Mutating a nanobody against a Treponema lipoate-protein ligase

The target is lipoate-protein ligase from Treponema sp. J25, possibly just one domain of it.

Target sequence: MFMIFSFVGKKENTKLIRGTVELTLDGCIKHIQIRGDFFIYPEDALEYIEKSLEGSSLSDVARRFSWALEECGAEALGINGEALQIILQEAFHSQDKPAKEGR

Starting nanobody, numbered sequentially rather than by an antibody scheme: QVQLVESGGGLVQAGASLRLSCAASGSLSGYTIVAMGWYRQAPGKQRELVAAINIPLNYLNYADSVKGRFTISRDRAKNMVYLQMNSLKPEDTAVYYCNFKLRGEDIRIDSWGQGTQVTVSS

This is the structural model for those sequences.
């Protein structure tokens, strides 16, 4: 386990998007859970999308999310790959400096 | 690169059965197969979907005109796809094409076979 953090956000034309993500030391997704007020149909497509993002860097999320939707023939309402990528990147950068204190 | 090789086409009487097979040759290294399917094109018509397997969710899709008569299946170990065609009708006469949809790290590929002729005489 290298880095685990939560993300939450809402972008133009999306619903609330939230969840948790685990990154490898190289900054690639090891595990991700995506939750929120959006719809993805059919219902088992979300798990496929989550699995498809594994191994991706955060800069690849938008493309890989879109590919996963197309591959499984899913419809998404209130979420898109671009919004998810931005939300993940913002959450990552808010984690990038562990505070340290002397003594 | 991936090449698809179809077999099993031919000339048959109405009511007969045929089984089409399609094998991938060449290297699949670096690719994930995300769909396998059969399409057909009759003279003077556009190519149409006959049957497909959505690999991610394991759905089978059939054209309405073939439901109940045709069955698509695959051999996961050999990366082969099959089309069992029963109760053939003259309207099923077409060139049948195998299609694999592949995903690599940075690229997506539609791979097509050369086609196999199926002719159903009345």
């Amino acid at each position: 386990m290298f880095m685990i953090f939560s993300f939450v956000g809402k972008k133009e034309n999306t619903k609330l998007i939230r969840g948790t993500v685990e990154l490898t030391l190289d900054g690639c997704i090891k595990h991700i859970q995506i939750r929120g007020d959006f719809f993805i149909y059919p219902e088992d497509a979300l798990e496929y999308i989550e699995k498809s993002l594994e191994g991706s860097s955060l800069s690849d999320v938008a493309r890989r999310f879109s590919w996963a939707l197309e591959e499984c023939g899913a419809e998404a309402l209130g979420i898109n790959g671009e919004a998810l990528q931005i939300i993940l990147q913002e959450a990552f950068h808010s984690q990038d400096k562990p505070a340290k204190e002397g003594r | 690169q991936v090449q698809l090789v179809e077999s099993g086409g031919g000339l048959v009487q109405a009511g007969a059965s045929l089984r089409l097979s399609c094998a991938a040759s060449g290297s699949l290294s670096g690719y994930t197969i995300v769909a396998m399917g059969w399409y057909r094109q009759a003279p003077g018509k556009q190519r149409e979907l006959v049957a497909a397997i959505n690999i991610p969710l394991n759905y089978l899709n059939y054209a309405d005109s073939v439901k109940g008569r045709f069955t698509i299946s695959r051999d996961r170990a050999k990366n082969m796809v099959y089309l069992q065609m029963n109760s053939l009708k003259p309207e099923d006469t077409a060139v049948y094409y195998c299609n694999f949809k592949l995903r690599g790290e940075d690229i997506r590929i539609d791979s097509w076979g050369q086609g196999t002729q199926v002719t159903v005489s009345s």

All structures and outcomes here are computed predictions about the interface, not measurements.

1. Consider D106->Y in the binder's CDR3 loop, where the aspartate forms a salt bridge with target R63. Does it raise, lower, or preserve predicted binding? Result: Raises it, and this variant becomes the reference. The tyrosine only grazes target R63 and W67, but the backbone of binder E105 gains a hydrogen bond to R63. The benefit may come from how the loop settles.

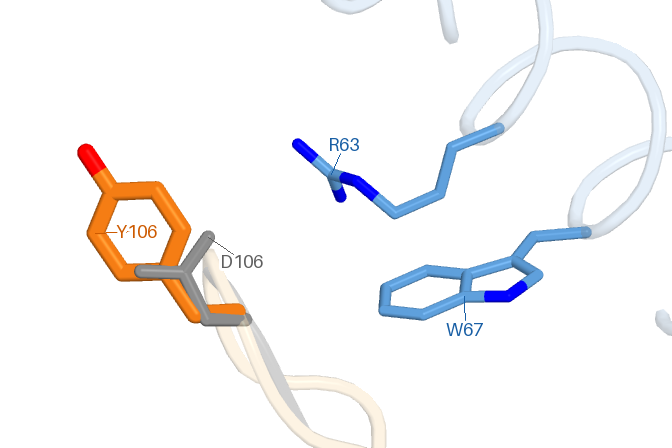
D106->Y, with the old side chain in gray, the new one in orange, and target R63 and W67 in blue. Each close-up shows one of several predicted models, with close polar atoms joined by dashes; the text goes by what most predictions agree on, which may be fewer bonds.

2. Binder I107, also in CDR3, brushes target W67. How does I107->V change predicted affinity? Result: Probably lowers it sharply. The variant has no reliable placement on the target, which so light a contact does not explain.

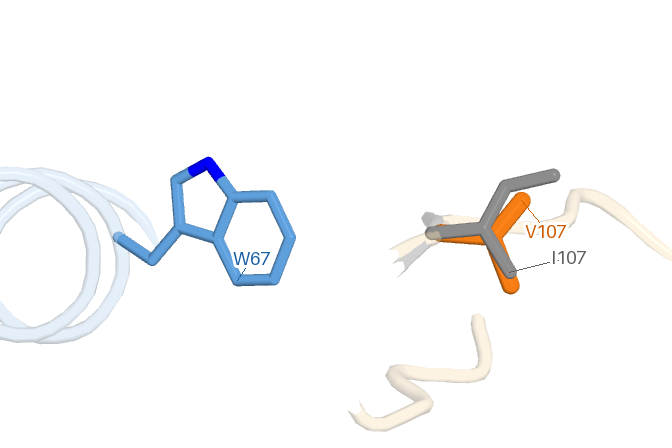
I107->V beside target W67.

3. Binder R108 rests on target W67 and forms a salt bridge with E70. Is the R108->P variant predicted to bind more strongly or weakly than the reference? Result: Far more weakly. No dependable complex emerges. Proline removes the charge and constrains the backbone, and either could be responsible.

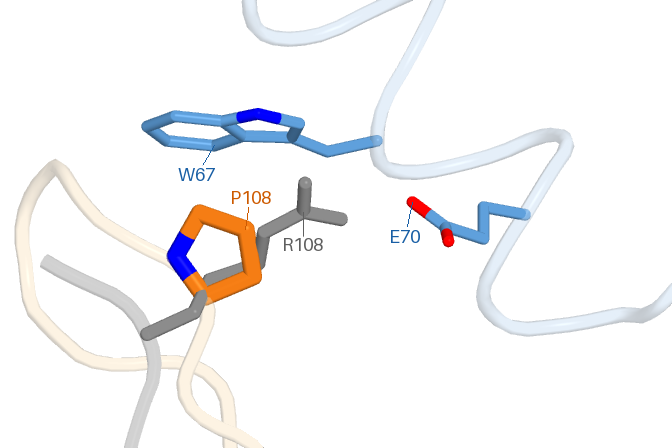
R108->P with target W67 and E70.

4. Consider R103->W, I107->K and R108->F together. Binder R103 hydrogen-bonds to target Y48, lies against W67, pairs with E71 and sits near the like-charged R64. Binder I107 and R108 meet target W67, with R108 also reaching E70. Does modelled binding rise, fall, or hold? Result: It falls steeply. The binder's position becomes uncertain. Losing the arginines that face target glutamates is a plausible cause, though no mutation is isolated.

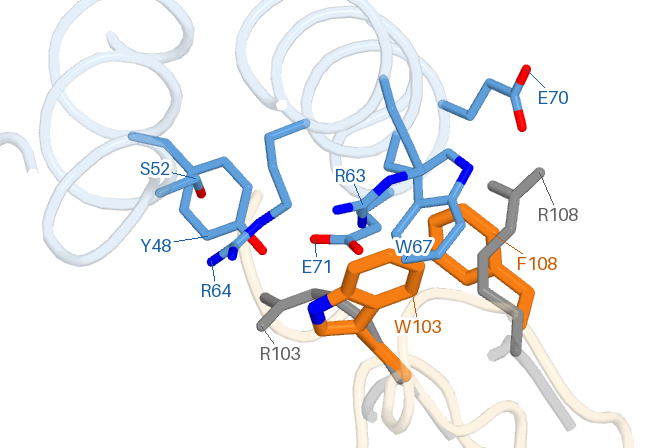
R103->W and R108->F overlaid on the earlier pose, near target Y48, W67, E70 and E71.

5. Binder Y106 lightly touches target R63 and W67. How does Y106->M change computed affinity? Result: Probably lowers it greatly. No convincing binding mode is found, hinting that the ring supports the loop in a way flexible methionine cannot.

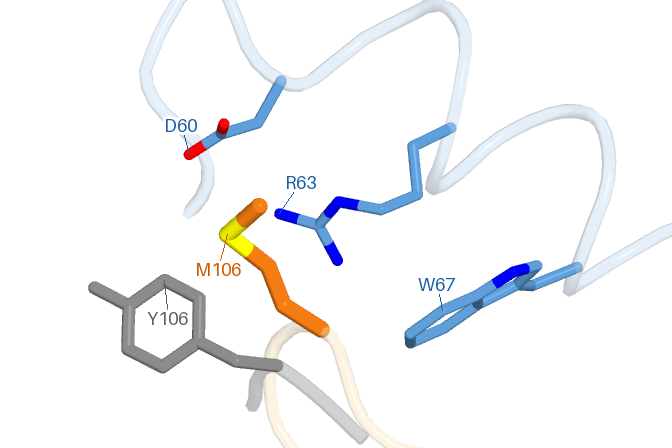
Y106->M overlaid on the earlier pose, with target D60, R63 and W67.

6. Binder E105 reaches target R63 through a backbone hydrogen bond. Is E105->Y expected to make a stronger or weaker binder? Result: Stronger, and it joins Y106 in the new reference. The tyrosine keeps that bond, packs against target S56 and D60, and hydrogen-bonds to D60 and the S57 backbone. A neutral ring with a polar tip likely suits this spot better than an acid near D60.

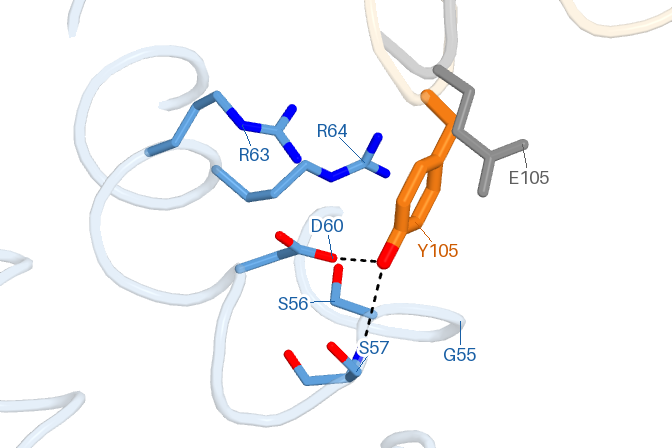
E105->Y among target S56, S57, D60 and R63.

7. Consider I107->V on this new reference, where the isoleucine still skims target W67. Does it raise, lower, or preserve predicted binding? Result: Roughly preserves it, and the reference keeps isoleucine. Valine makes the same faint contact. Unlike in step 2, binder Y105 is present, and its grip may make the loop more forgiving.

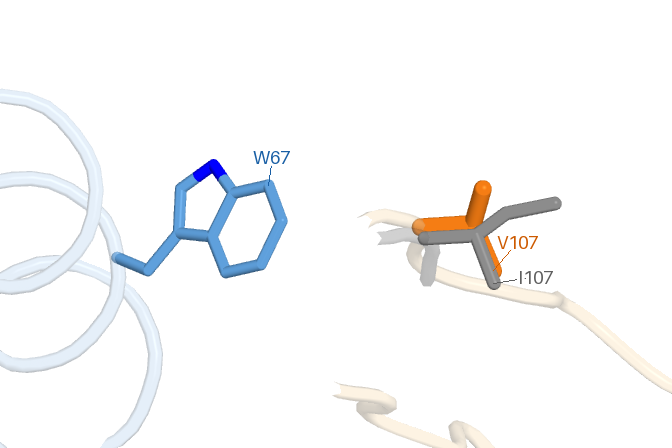
I107->V next to target W67.

8. The backbone of binder G104 hydrogen-bonds to target R64. How does G104->S change modelled affinity? Result: Probably lowers it a great deal. Serine only grazes target R64 and W67, and binder Y105 loses its bond to the target's S57 backbone. In this background, the added side chain may nudge the loop out of alignment.

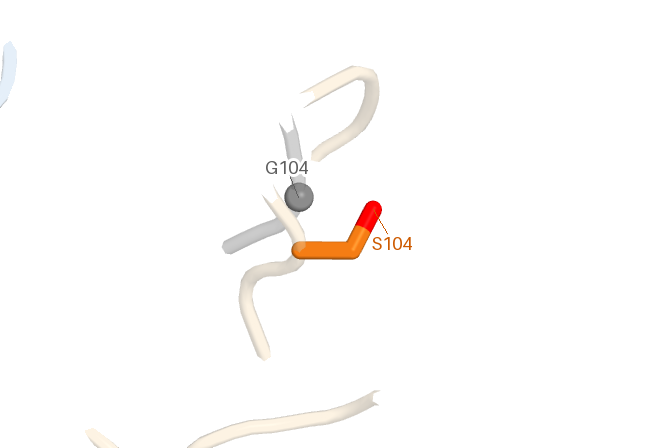
G104->S, with no target residue near enough to be drawn.

9. Binder Y105 lies against target S56 and D60 and hydrogen-bonds to S57, D60 and R63. Is the Y105->L variant a stronger or weaker predicted binder? Result: Much weaker. Only the backbone bond to R63 survives. Leucine is shorter and lacks a hydroxyl, so it seems a poor match for this polar patch.

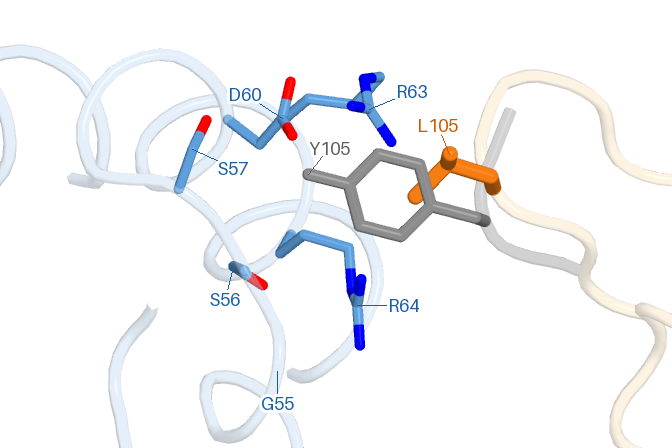
Y105->L among target S56, S57, D60 and R63.

10. Consider Y59->F, Y105->H and Y106->G. Binder Y59, in CDR2, rests on target P42, while binder Y105 holds the patch around target D60 and binder Y106 brushes target R63 and W67. Does computed binding rise, fall, or hold? Result: It falls heavily. F59 still meets P42, but H105 finds no consistent partner and G106 hardly reaches W67. The binder shifts: its A35, N61 and K101 pick up target E71, G73 and E70 respectively, while its P56 leaves E71 and its L57 leaves P42 and C72. Losing the CDR3 tyrosines may let it slide, though this step cannot apportion blame.

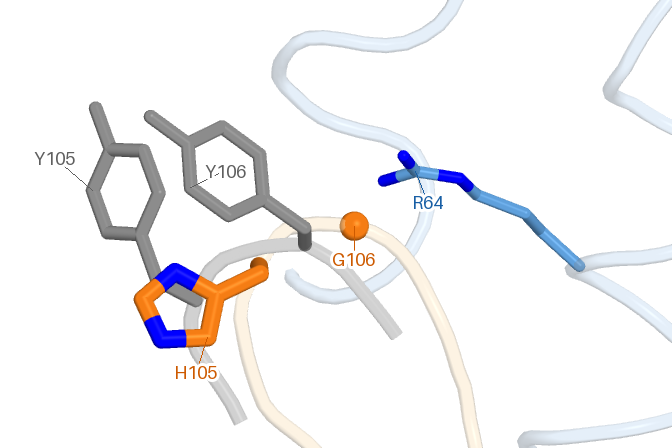
Y105->H and Y106->G near target R64, with the old binder overlaid on the new pose.

11. Binder Y105 engages target S56, S57, D60 and R63. How does Y105->R change predicted affinity? Result: Probably lowers it. Arginine trades those contacts for a hydrogen bond to the target's G55 backbone. No salt bridge with D60 appears, suggesting that shape matters more here than opposite charge.

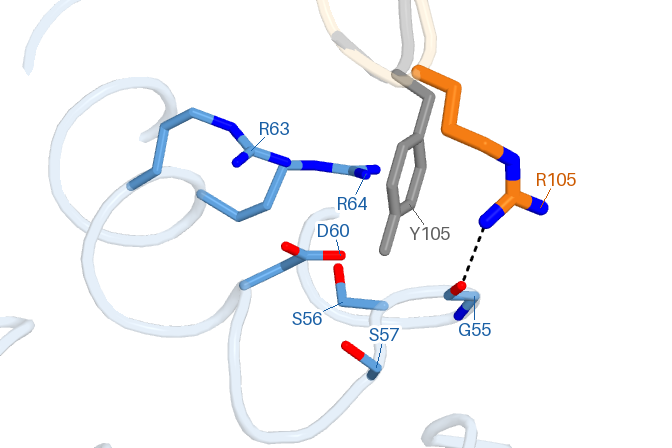
Y105->R with target G55, S56, S57 and D60.

12. Binder Y106 makes only glancing contact with target R63 and W67. Is Y106->G alone expected to bind more strongly or weakly than the reference? Result: Far more weakly. The complex cannot be placed with confidence. As with methionine, removing the ring may loosen CDR3, though the direct contacts do not account for the loss.

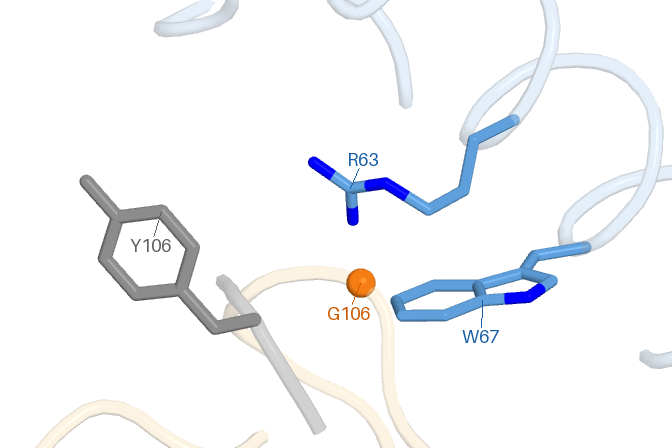
Y106->G overlaid on the earlier pose, beside target R63 and W67.

13. Consider P56->V, I107->D and R108->M. Binder P56, in CDR2, nestles against target Y48, E71 and C72. Binder I107 and R108 touch target W67, and R108 pairs with target E70. Is modelled binding raised, lowered, or preserved? Result: Greatly lowered. No trustworthy arrangement emerges. Altered proline packing, the lost salt bridge and a new acid near an acidic helix could each contribute.

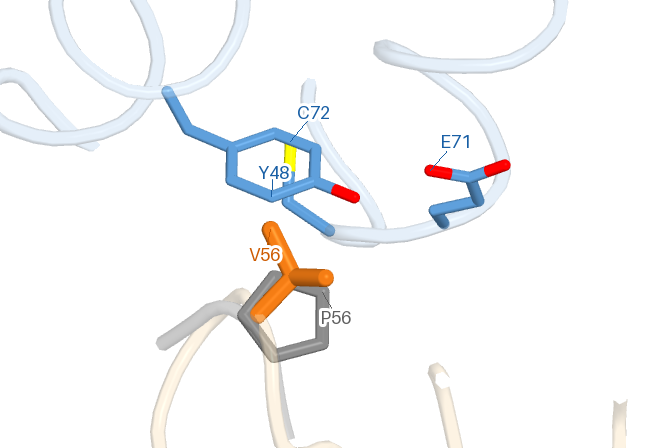
P56->V overlaid on the earlier pose, with target Y48, E71 and C72.

14. Binder N54, in CDR2, hydrogen-bonds to the backbone of target E71. How does N54->L change computed affinity? Result: Probably leaves it about unchanged, and the reference keeps asparagine. Leucine brushes target E70, E71, C72 and G73, perhaps just enough to offset the missing bond.

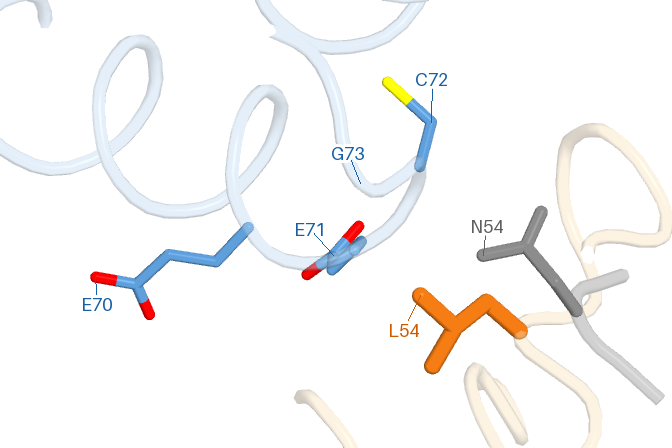
N54->L alongside target E70, E71, C72 and G73.

15. Take T32->I, Y59->R and G104->S together. Binder T32, in CDR1, has no consistent target contact, binder Y59 rests on target P42, and binder G104 bonds to target R64. Is the variant a stronger or weaker predicted binder? Result: Stronger, and all three mutations enter the reference. R59 keeps the P42 contact and adds a salt bridge with target D44. I32 still has no steady partner, S104 grazes target W67, and binder R103 stops packing against W67. The salt bridge is a plausible source of the gain, but it is not isolated. The contacts do not explain why serine is tolerated here and not in step 8.

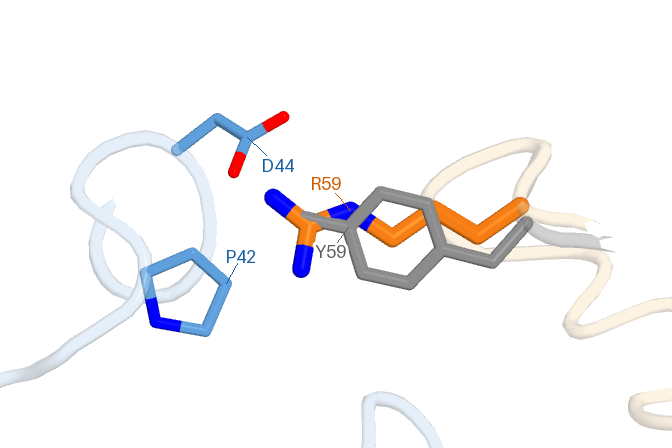
Y59->R with target P42 and D44.

16. Consider Y105->F. The binder's tyrosine now packs against target R64 as well as S56 and D60, and hydrogen-bonds to S57, D60 and R63. Does predicted binding rise, fall, or hold? Result: It falls. Phenylalanine lies against target G55, S56 and R64 and keeps the backbone bond to R63, but the bonds to S57 and D60 vanish. The hydroxyl appears to add something the ring alone cannot.

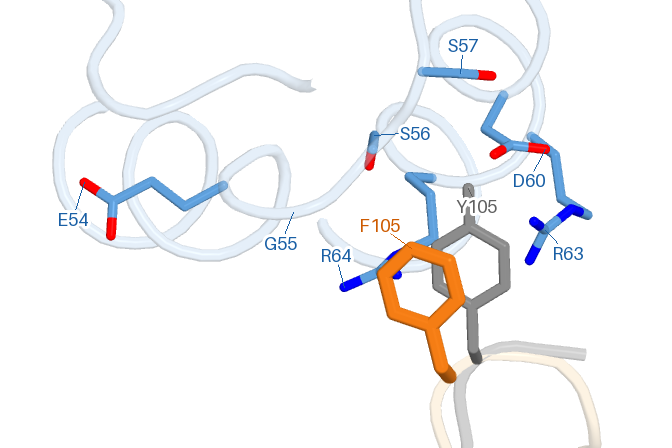
Y105->F among target G55, S56, S57, D60 and R64.

17. Binder N54 bonds to the target's E71 backbone and now also leans on C72. How does N54->H change modelled affinity? Result: Probably lowers it sharply. Histidine packs against target C72 and G73, and binder L57 gains target A45, but binder R59 loses its salt bridge with target D44. Since leucine was tolerated earlier, the rigid ring disturbing CDR2 seems a likelier cause than the lost hydrogen bond alone.

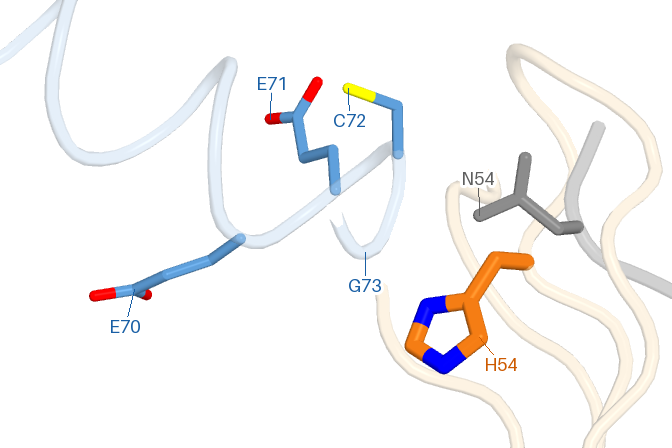
N54->H alongside target E70, E71, C72 and G73.

The best design is the reference from step 15, carrying T32->I, Y59->R, G104->S, E105->Y and D106->Y. It is predicted to bind far better than the start, with a confidently modelled interface.

Final sequence: QVQLVESGGGLVQAGASLRLSCAASGSLSGYIIVAMGWYRQAPGKQRELVAAINIPLNRLNYADSVKGRFTISRDRAKNMVYLQMNSLKPEDTAVYYCNFKLRSYYIRIDSWGQGTQVTVSS

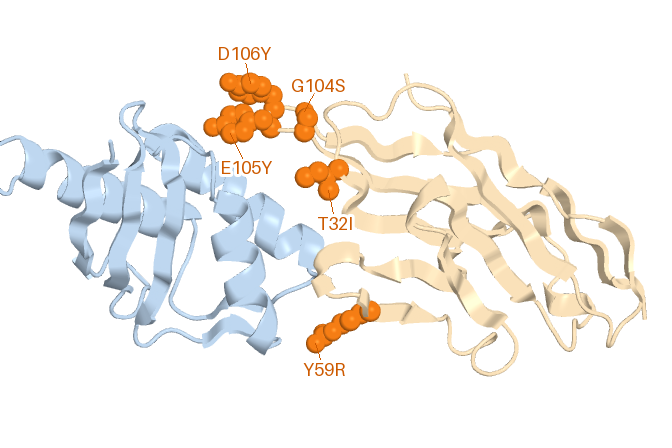
The final complex, with the target in pale blue, the binder in pale orange, and side chains that differ from the start as orange spheres.

The predictions favor arginines facing the target's acids: binder R59 with target D44, R103 with E71, and R108 with E70. Nonpolar packing accompanies them, with binder V34 on target E71, binder P56 on target Y48, E71 and C72, and binder L57 on target P42, D44 and C72, though these were not tested individually.

In CDR3, the predictions favor tyrosine at 105, where ring and hydroxyl fit the target's polar patch around S56, S57 and D60, and at 106, despite its light contact. Binder position 54 accepts asparagine or leucine, while V107 and S104 depend on the surrounding sequence. The changes to avoid are replacing the tyrosine at 105 or 106, putting proline at 108 or histidine at 54, and combinations that strip away the CDR3 arginines.